Client: This site mixes exposed strand backbone, hydrophobic patches and several arginines. How does a small protein satisfy all three? The target is a cupin type-2 domain-containing protein from Candidatus Lambdaproteobacteria.

Target sequence: MALKNNFNDLAYAKMEQGNFGFARASLTQGTGAQRIGCSAYRLEPGKKAFPYHFHHANEEAILVLAGQGVLRIGPEKLAVKPGDYLPFPVGAEYAHQMANEGTETLVYLCFSTLDETEIVEYPDSNKLAVCAGAKPGLRPDQWKLRQIHQKGATVGYYDGEE

Starting binder, 83 residues: SAKRSDVSPEDQAQLARLADAMEDFVNGKDLELSSDDFDLLLGVGDEEISDLFEAQIMVSHVLPGHDDVFPYIEEAIRDLLAS

Backbone model:
């Protein structure tokens, strides 16, 4: 097991799709961590990291290490800079999206709890993502549930029941 | 799952390059996935590959402390190309 990781020494996976994009390196993979996760992110000018979202189970936090960004959080837009600690408790009032509207690479750490049951909502697209049994270290095909749904697609409780 | 013969020669070659890149990433080299790579991984017609890539997207965003899925995507690609 790794006893330390330095975010400057790790390999990064860069993933870009349209206006979304980042490079990510996990600091906790291979360490045995089961409750606190951490990844390093690099966000290039003009990119958003993820769609605007909030969690029901896992708390998140961001520590900004370099560059500048704009955090959309609830009804606010906040400029963020190195040294900023940005807590994201669960709940819709903490919906957030990090974007790089500047000219330099934005570098930050993202911390998260590792609850294996989670619901995430995406207010801009009215979607939700759910998972259950998502234990750290399991193959995703061994999770009990992993789905993304349109939030408004509901059914009657007894529909299809006898 | 799809068979290799269900995939165009061009897509087979791109998948082989992606599997090699994911192996290199596990061994400490940076990985870069383009929009064309996204389209291929999600649209290749192999349910295991597309499902695992969706899981990597979810890990990167929804479950940021979870392990990378890239090693499993590499395995699924190589299984397809060997079929």
């Amino acid at each position: 097991m790794a006893l330390k990781n330095n975010f400057n020494d790790l390999a990064y996976a860069k993933m870009e799709q349209g206006n979304f994009g980042f490079a990510r390196a996990s600091l906790t993979q291979g360490t045995g961590a089961q409750r606190i996760g951490c990844s390093a992110y690099r966000l290039e000018p003009g990119k958003k990291a993820f769609p605007y979202h909030f969690h029901h189970a896992n708390e998140e936090a961001i520590l900004v290490l370099a560059g500048q960004g704009v955090l959309r959080i609830g009804p606010e837009k906040l400029a963020v800079k190195p040294g900023d600690y940005l807590p994201f408790p669960v709940g819709a009032e903490y919906a957030h999206q990090m974007a790089n509207e500047g000219t330099e690479t934005l570098v930050y750490l993202c911390f998260s709890t590792l609850d294996e049951t989670e619901i995430v909502e995406y207010p801009d697209s009215n979607k939700l993502a759910v998972c259950a049994g998502a234990k750290p270290g399991l193959r995703p095909d061994q999770w009990k549930l992993r789905q993304i749904h349109q939030k408004g697609a509901t059914v009657g409780y007894y529909d299809g029941e006898e | 799952s799809a068979k290799r013969s269900d995939v165009s020669p061009e897509d087979q070659a791109q998948l082989a390059r992606l599997a090699d890149a994911m192996e290199d990433f596990v061994n400490g080299k940076d990985l870069e996935l383009s929009s064309d790579d996204f389209d291929l991984l999600l649209g290749v017609g192999d349910e295991e590959i597309s499902d695992l890539f969706e899981a990597q997207i979810m890990v990167s965003h929804v479950l940021p402390g979870h392990d990378d899925v890239f090693p499993y995507i590499e395995e699924a690609i190589r299984d397809l190309l060997a079929s």

Consultant: It pairs a short strand with the target's Tyr12 to Lys14, and sets acidic side chains against target Arg24, Arg139 and Arg146. Every structure and outcome here is a model's prediction, untested by experiment. Each variant is compared with the parent, the best design so far.

Client: Take tyrosine in place of Ser60, in the binder's third helix. The serine rests on target Phe22, and its backbone hydrogen-bonds to Tyr41. Is predicted binding up, down or flat?

Consultant: Flat, so the parent stays. The ring reaches target Met15, Phe22 and Arg24, but the Tyr41 bond goes, as does binder Pro64's bond to target Ser39. Gains and losses may cancel.

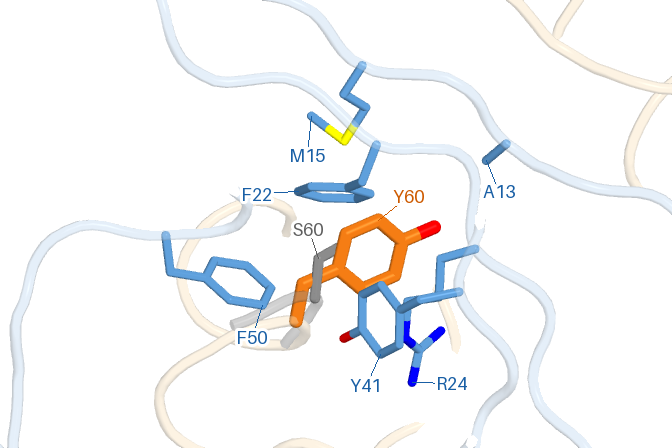
Tyrosine in place of Ser60 near target Met15, Phe22, Arg24 and Tyr41, with the old side chain gray, the new one orange and target residues blue. Dashes in these pictures mark polar contacts in a single prediction; only those that persist from model to model count as bonds in the text.

Client: Next come leucine in place of Asp30 and glutamate in place of Ala55. The loop aspartate hydrogen-bonds to target Tyr12's backbone, and the third-helix alanine sits against target Pro140 and Arg146. Does the pair compromise predicted binding?

Consultant: Yes, severely. Leu30 loses the bond and only grazes target Ala11. Glu55 lies against target Trp143 and Arg146, while binder Asp51 loses its salt bridge to that arginine. Either substitution could be responsible.

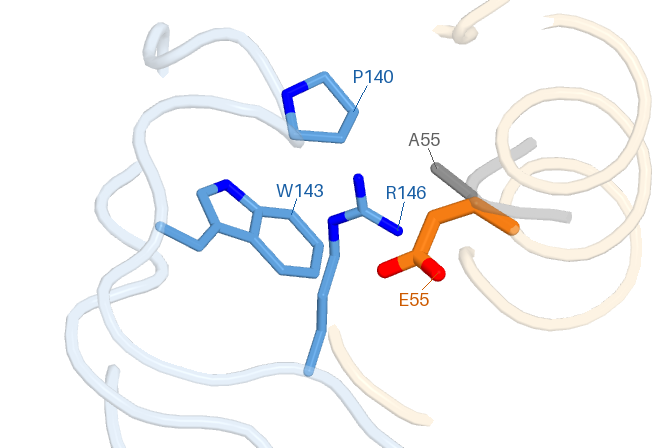
Glutamate in place of Ala55, with target Pro140, Trp143 and Arg146.

Client: With tyrosine in place of His66, is binding preserved, improved or reduced? This loop histidine hydrogen-bonds to target Arg24 and Ala134.

Consultant: Improved, in the prediction, and this becomes the parent. Tyr66 keeps both bonds and nestles against target Leu114, Ala134, Pro136 and Trp143. The larger ring probably fills a hydrophobic recess better.

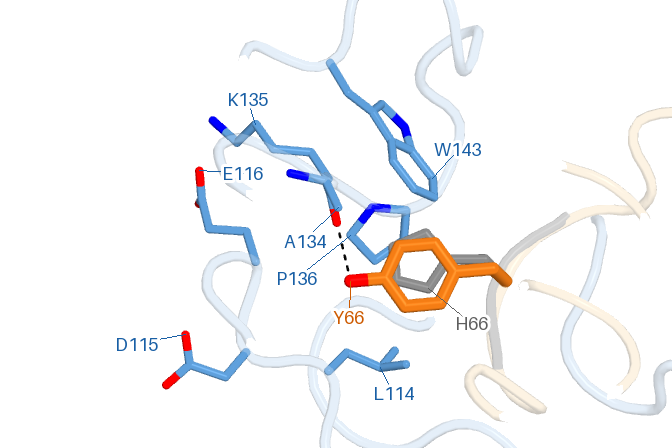
Tyrosine in place of His66, with target Leu114, Ala134, Pro136 and Trp143.

Client: Is phenylalanine in place of Asp30, the residue bonded to target Tyr12's backbone, bad news?

Consultant: Yes, predicted binding falls. The ring lies on target Tyr12 and Lys14 but cannot supply the hydrogen bond. Leucine cannot either, which suggests that this polar contact is worth more than added hydrophobic surface.

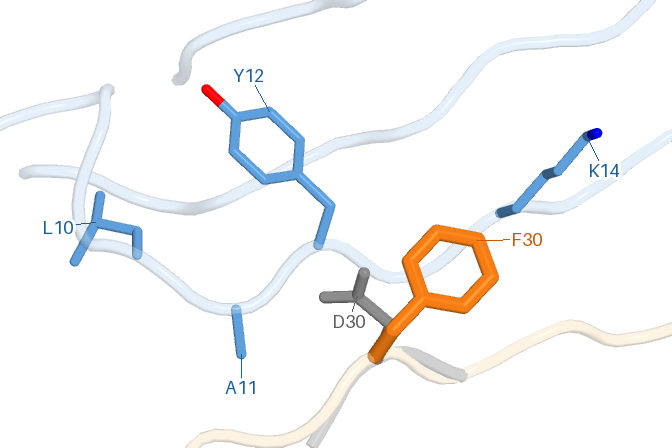
Phenylalanine in place of Asp30, with target Ala11, Tyr12 and Lys14.

Client: Consider glutamate in place of Phe38 with glycine in place of Ile57. The second-helix phenylalanine covers target Met15 and Gln17, and the third-helix isoleucine brushes Met15. Is binding preserved?

Consultant: Yes, essentially, as modelled, and the parent stands. Glu38 hydrogen-bonds to target Glu16's backbone, Gly57 makes no lasting contact, and binder Leu33 comes off Met15. The new bond may offset the lost packing.

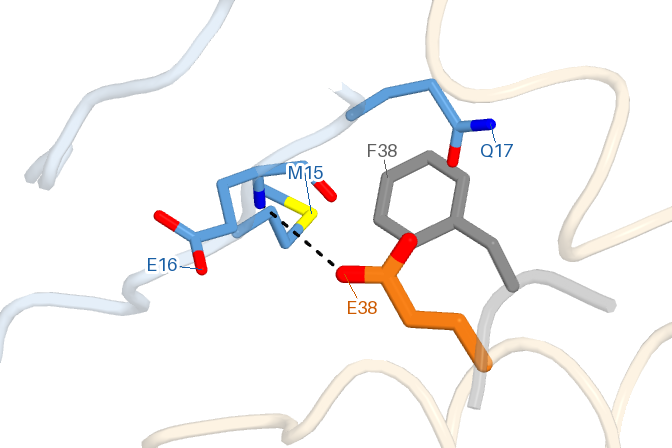
Glutamate in place of Phe38, with target Met15, Glu16 and Gln17.

Client: Suppose the parent acquires asparagine in place of Asp39, a second-helix residue with no stable target contact. Which way would binding move?

Consultant: Downward, by prediction. Asn39 only skims target Gln17. Elsewhere some contacts form and others go, including the salt bridge from binder Glu48 to target Arg139. The local contacts do not explain the drop.

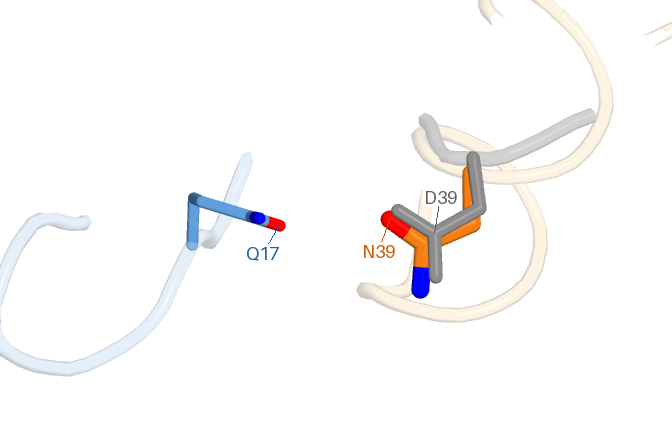
Asparagine in place of Asp39, with target Gln17.

Client: Up, down or flat for valine in place of Gly28, a loop residue just grazing target Ala11?

Consultant: Sharply down in the prediction, with no reliable binding arrangement found. Glycine allows backbone angles that a branched residue resists, so valine may distort the turn leading into the binder's strand.

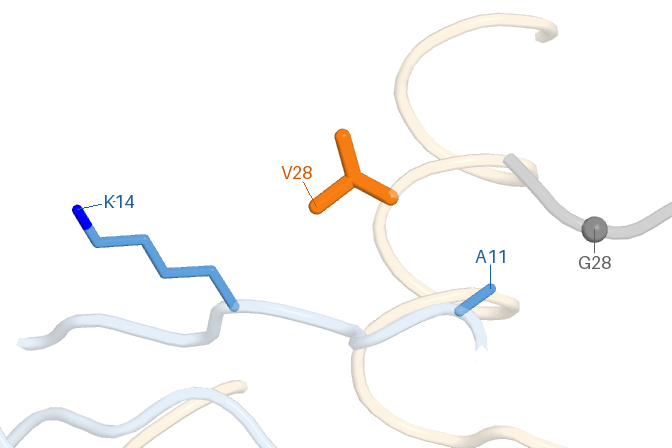
Valine in place of Gly28, laid onto the parent's pose, with target Ala11 and Lys14.

Client: In that strand, Leu31 makes backbone hydrogen bonds with target Tyr12 and Lys14 and leans on Ala13. Does glutamate in place of Leu31 compromise binding?

Consultant: Yes, the predicted loss is large. The backbone bonds survive, but the Ala13 contact disappears. Strand pairing alone seems insufficient, and a carboxylate is probably costly in this nonpolar spot.

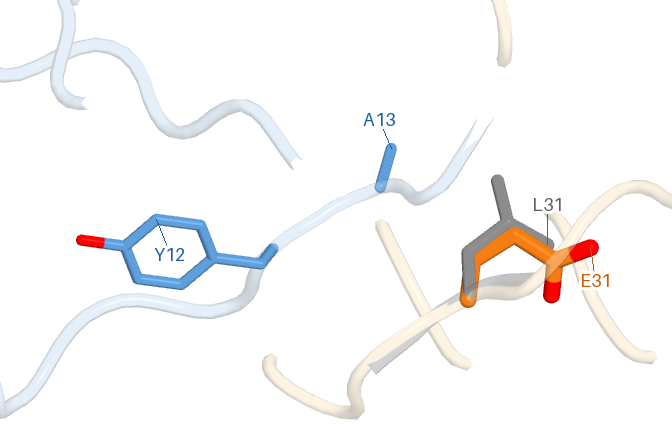
Glutamate in place of Leu31, with target Tyr12 and Ala13.

Client: What about tryptophan in place of Tyr66, with methionine in place of Val69? The tyrosine occupies the recess by target Leu114 and Trp143, and the fourth-helix valine touches target Pro140. Preserved, improved or reduced?

Consultant: Predicted binding is preserved, so the parent is unchanged. Trp66 keeps the hydrogen bonds and trades target Trp143 for Asp115, while Met69 still touches Pro140. The pair seems to do much the same job.

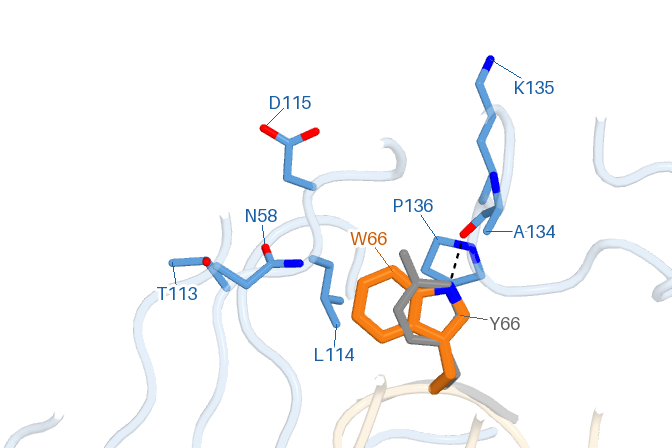
Tryptophan in place of Tyr66, with target Leu114, Asp115, Ala134 and Pro136.

Client: Is arginine in place of Gln14, together with aspartate in place of His61, bad news? The first-helix glutamine has no regular target contact, and the third-helix histidine lies against target Phe22 and Phe50.

Consultant: No, it's good news for predicted binding, and both pass into the new parent. Arg14 stays clear of the target, and Asp61 meets the same two phenylalanines. The contacts do not explain the gain, and neither substitution can take the credit alone.

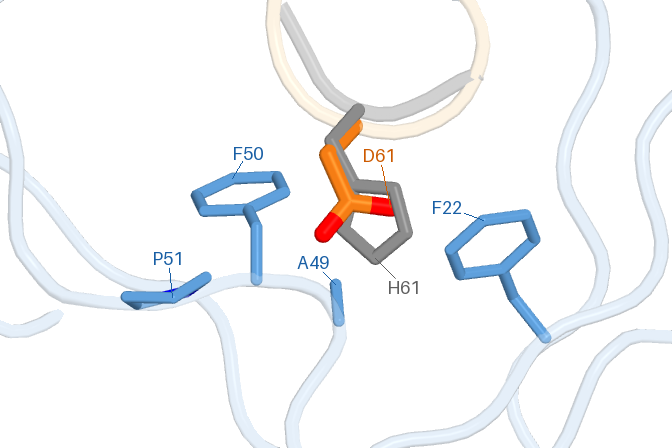
Aspartate in place of His61, with target Phe22, Phe50 and Pro51.

Client: Second-helix Ser35 hydrogen-bonds to target Gln17. Is binding preserved with glutamate in place of Ser35?

Consultant: Yes, the prediction is about level, and the serine stays. Glu35 rests on Gln17 and bonds to target Gly18's backbone, while binder Leu33 loses its backbone bond with target Glu16. It looks like an even exchange.

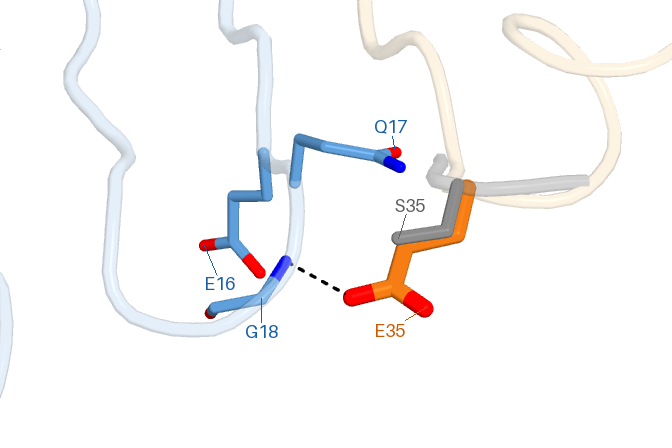
Glutamate in place of Ser35, with target Glu16, Gln17 and Gly18.

Client: If the parent takes arginine in place of Glu32, the strand residue lying on target Lys14, where does binding go?

Consultant: Downward, as computed. Arg32 forms a salt bridge with target Glu16 but also puts positive charge beside Lys14. That repulsion may outweigh the bridge, though more distant contacts shift too.

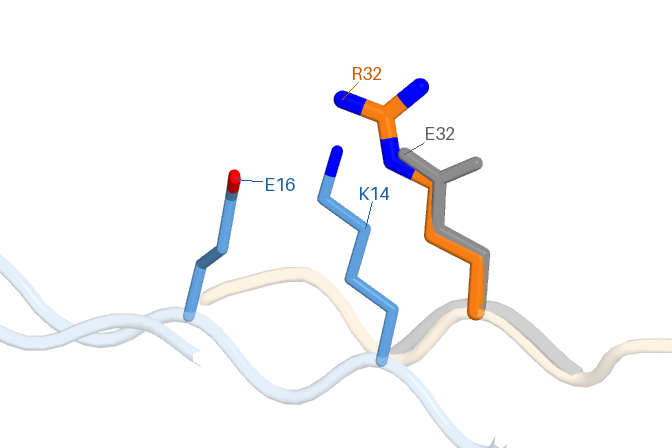
Arginine in place of Glu32, with target Lys14 and Glu16.

Client: Now glutamine in place of Asp67, with histidine in place of Tyr72. The loop aspartate touches target Gln29, and the fourth-helix tyrosine covers target Arg139 and Pro140. Up, down or flat?

Consultant: Down, the model predicts. Gln67 keeps Gln29 and adds a bond to target Gly137's backbone. His72 hydrogen-bonds to Arg139 but loses Pro140. Lost ring packing or lost negative charge could be the cause.

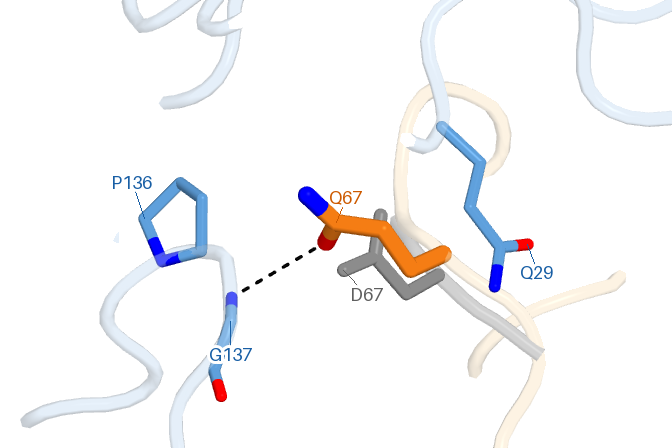
Glutamine in place of Asp67, with target Gln29, Pro136 and Gly137.

Client: Does histidine in place of Phe25 compromise binding? This first-helix ring lies across target Ala11, Tyr12 and Ala13.

Consultant: No, it is predicted to match the parent, which is kept. Histidine covers the same residues, so a flat ring may be enough here.

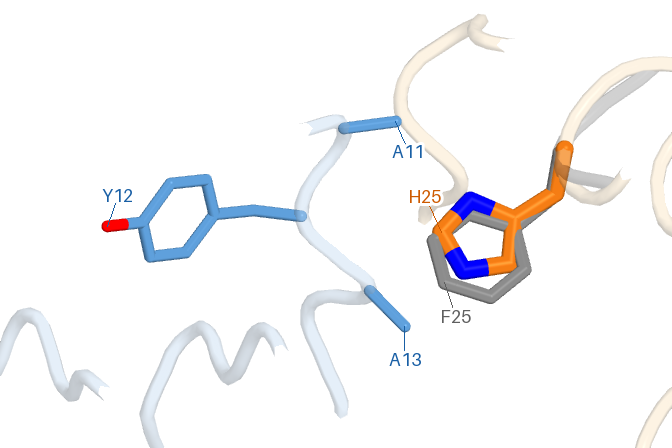
Histidine in place of Phe25, with target Ala11, Tyr12 and Ala13.

Client: Take glutamine in place of Val59 and histidine in place of Asp67. The third-helix valine lightly touches target Arg24, Tyr41 and Trp143, and the aspartate meets target Gln29. Preserved, improved or reduced?

Consultant: Reduced, in the prediction. Gln59 only brushes Trp143, His67 spreads over target Gln29, Pro136 and Gly137, and binder Asp51 loses its backbone bond to target Arg146. Both variants lacking Asp67 do worse, hinting that its charge helps, but each carries a second substitution.

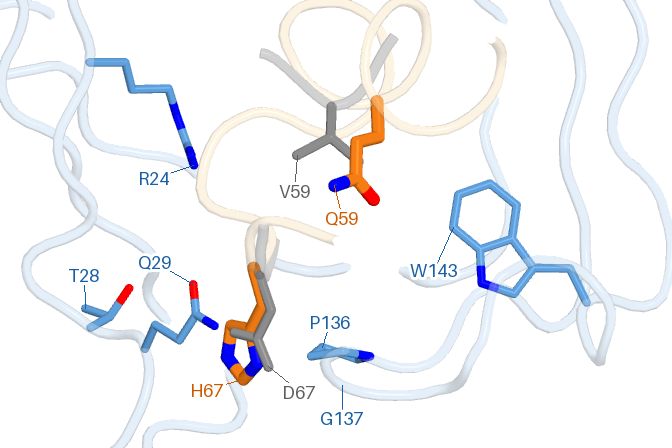
Histidine in place of Asp67 and glutamine in place of Val59, with target Arg24, Gln29, Pro136, Gly137 and Trp143.

Client: Which design comes out best overall?

Consultant: The one carrying Arg14, Asp61 and Tyr66. It is predicted to bind far better than the starting design, with a confidently modelled interface.

Final sequence: SAKRSDVSPEDQARLARLADAMEDFVNGKDLELSSDDFDLLLGVGDEEISDLFEAQIMVSDVLPGYDDVFPYIEEAIRDLLAS

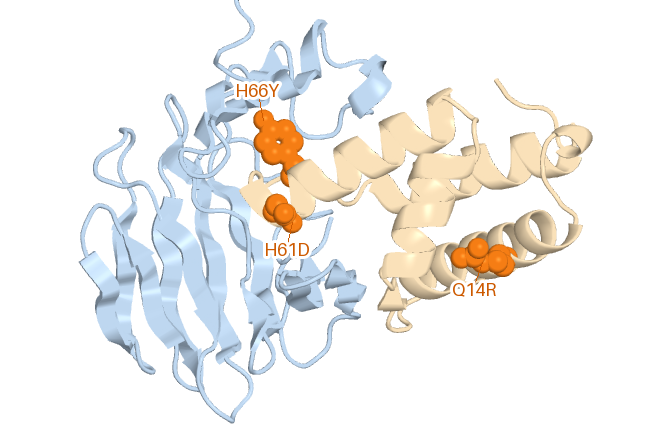
The whole final complex, with the target pale blue, the binder pale orange and side chains that differ from the start as orange spheres.

Client: So what does this target want from a binder?

Consultant: The predictions favor a strand paired with target Tyr12 to Glu16, with glycine at binder position 28, a hydrogen-bonding aspartate at 30, nonpolar leucine at 31 and glutamate at 32 beside target Lys14. They favor a large aromatic at binder position 66, against target Leu114 and Ala134, and Arg14 with Asp61 as a pair.

In the best model, binder Asp68 pairs with target Arg24, Asp51 with Arg146, and Glu48 and Glu75 with Arg139, while binder Ala55, Val69 and Tyr72 cover target Pro140. Binder positions 25, 35, 38 and 60 appear more tolerant. The predictions discourage valine at 28, hydrophobic residues at 30, an acid at 31, positive charge at 32 and asparagine at 39, and more tentatively, giving up Asp67.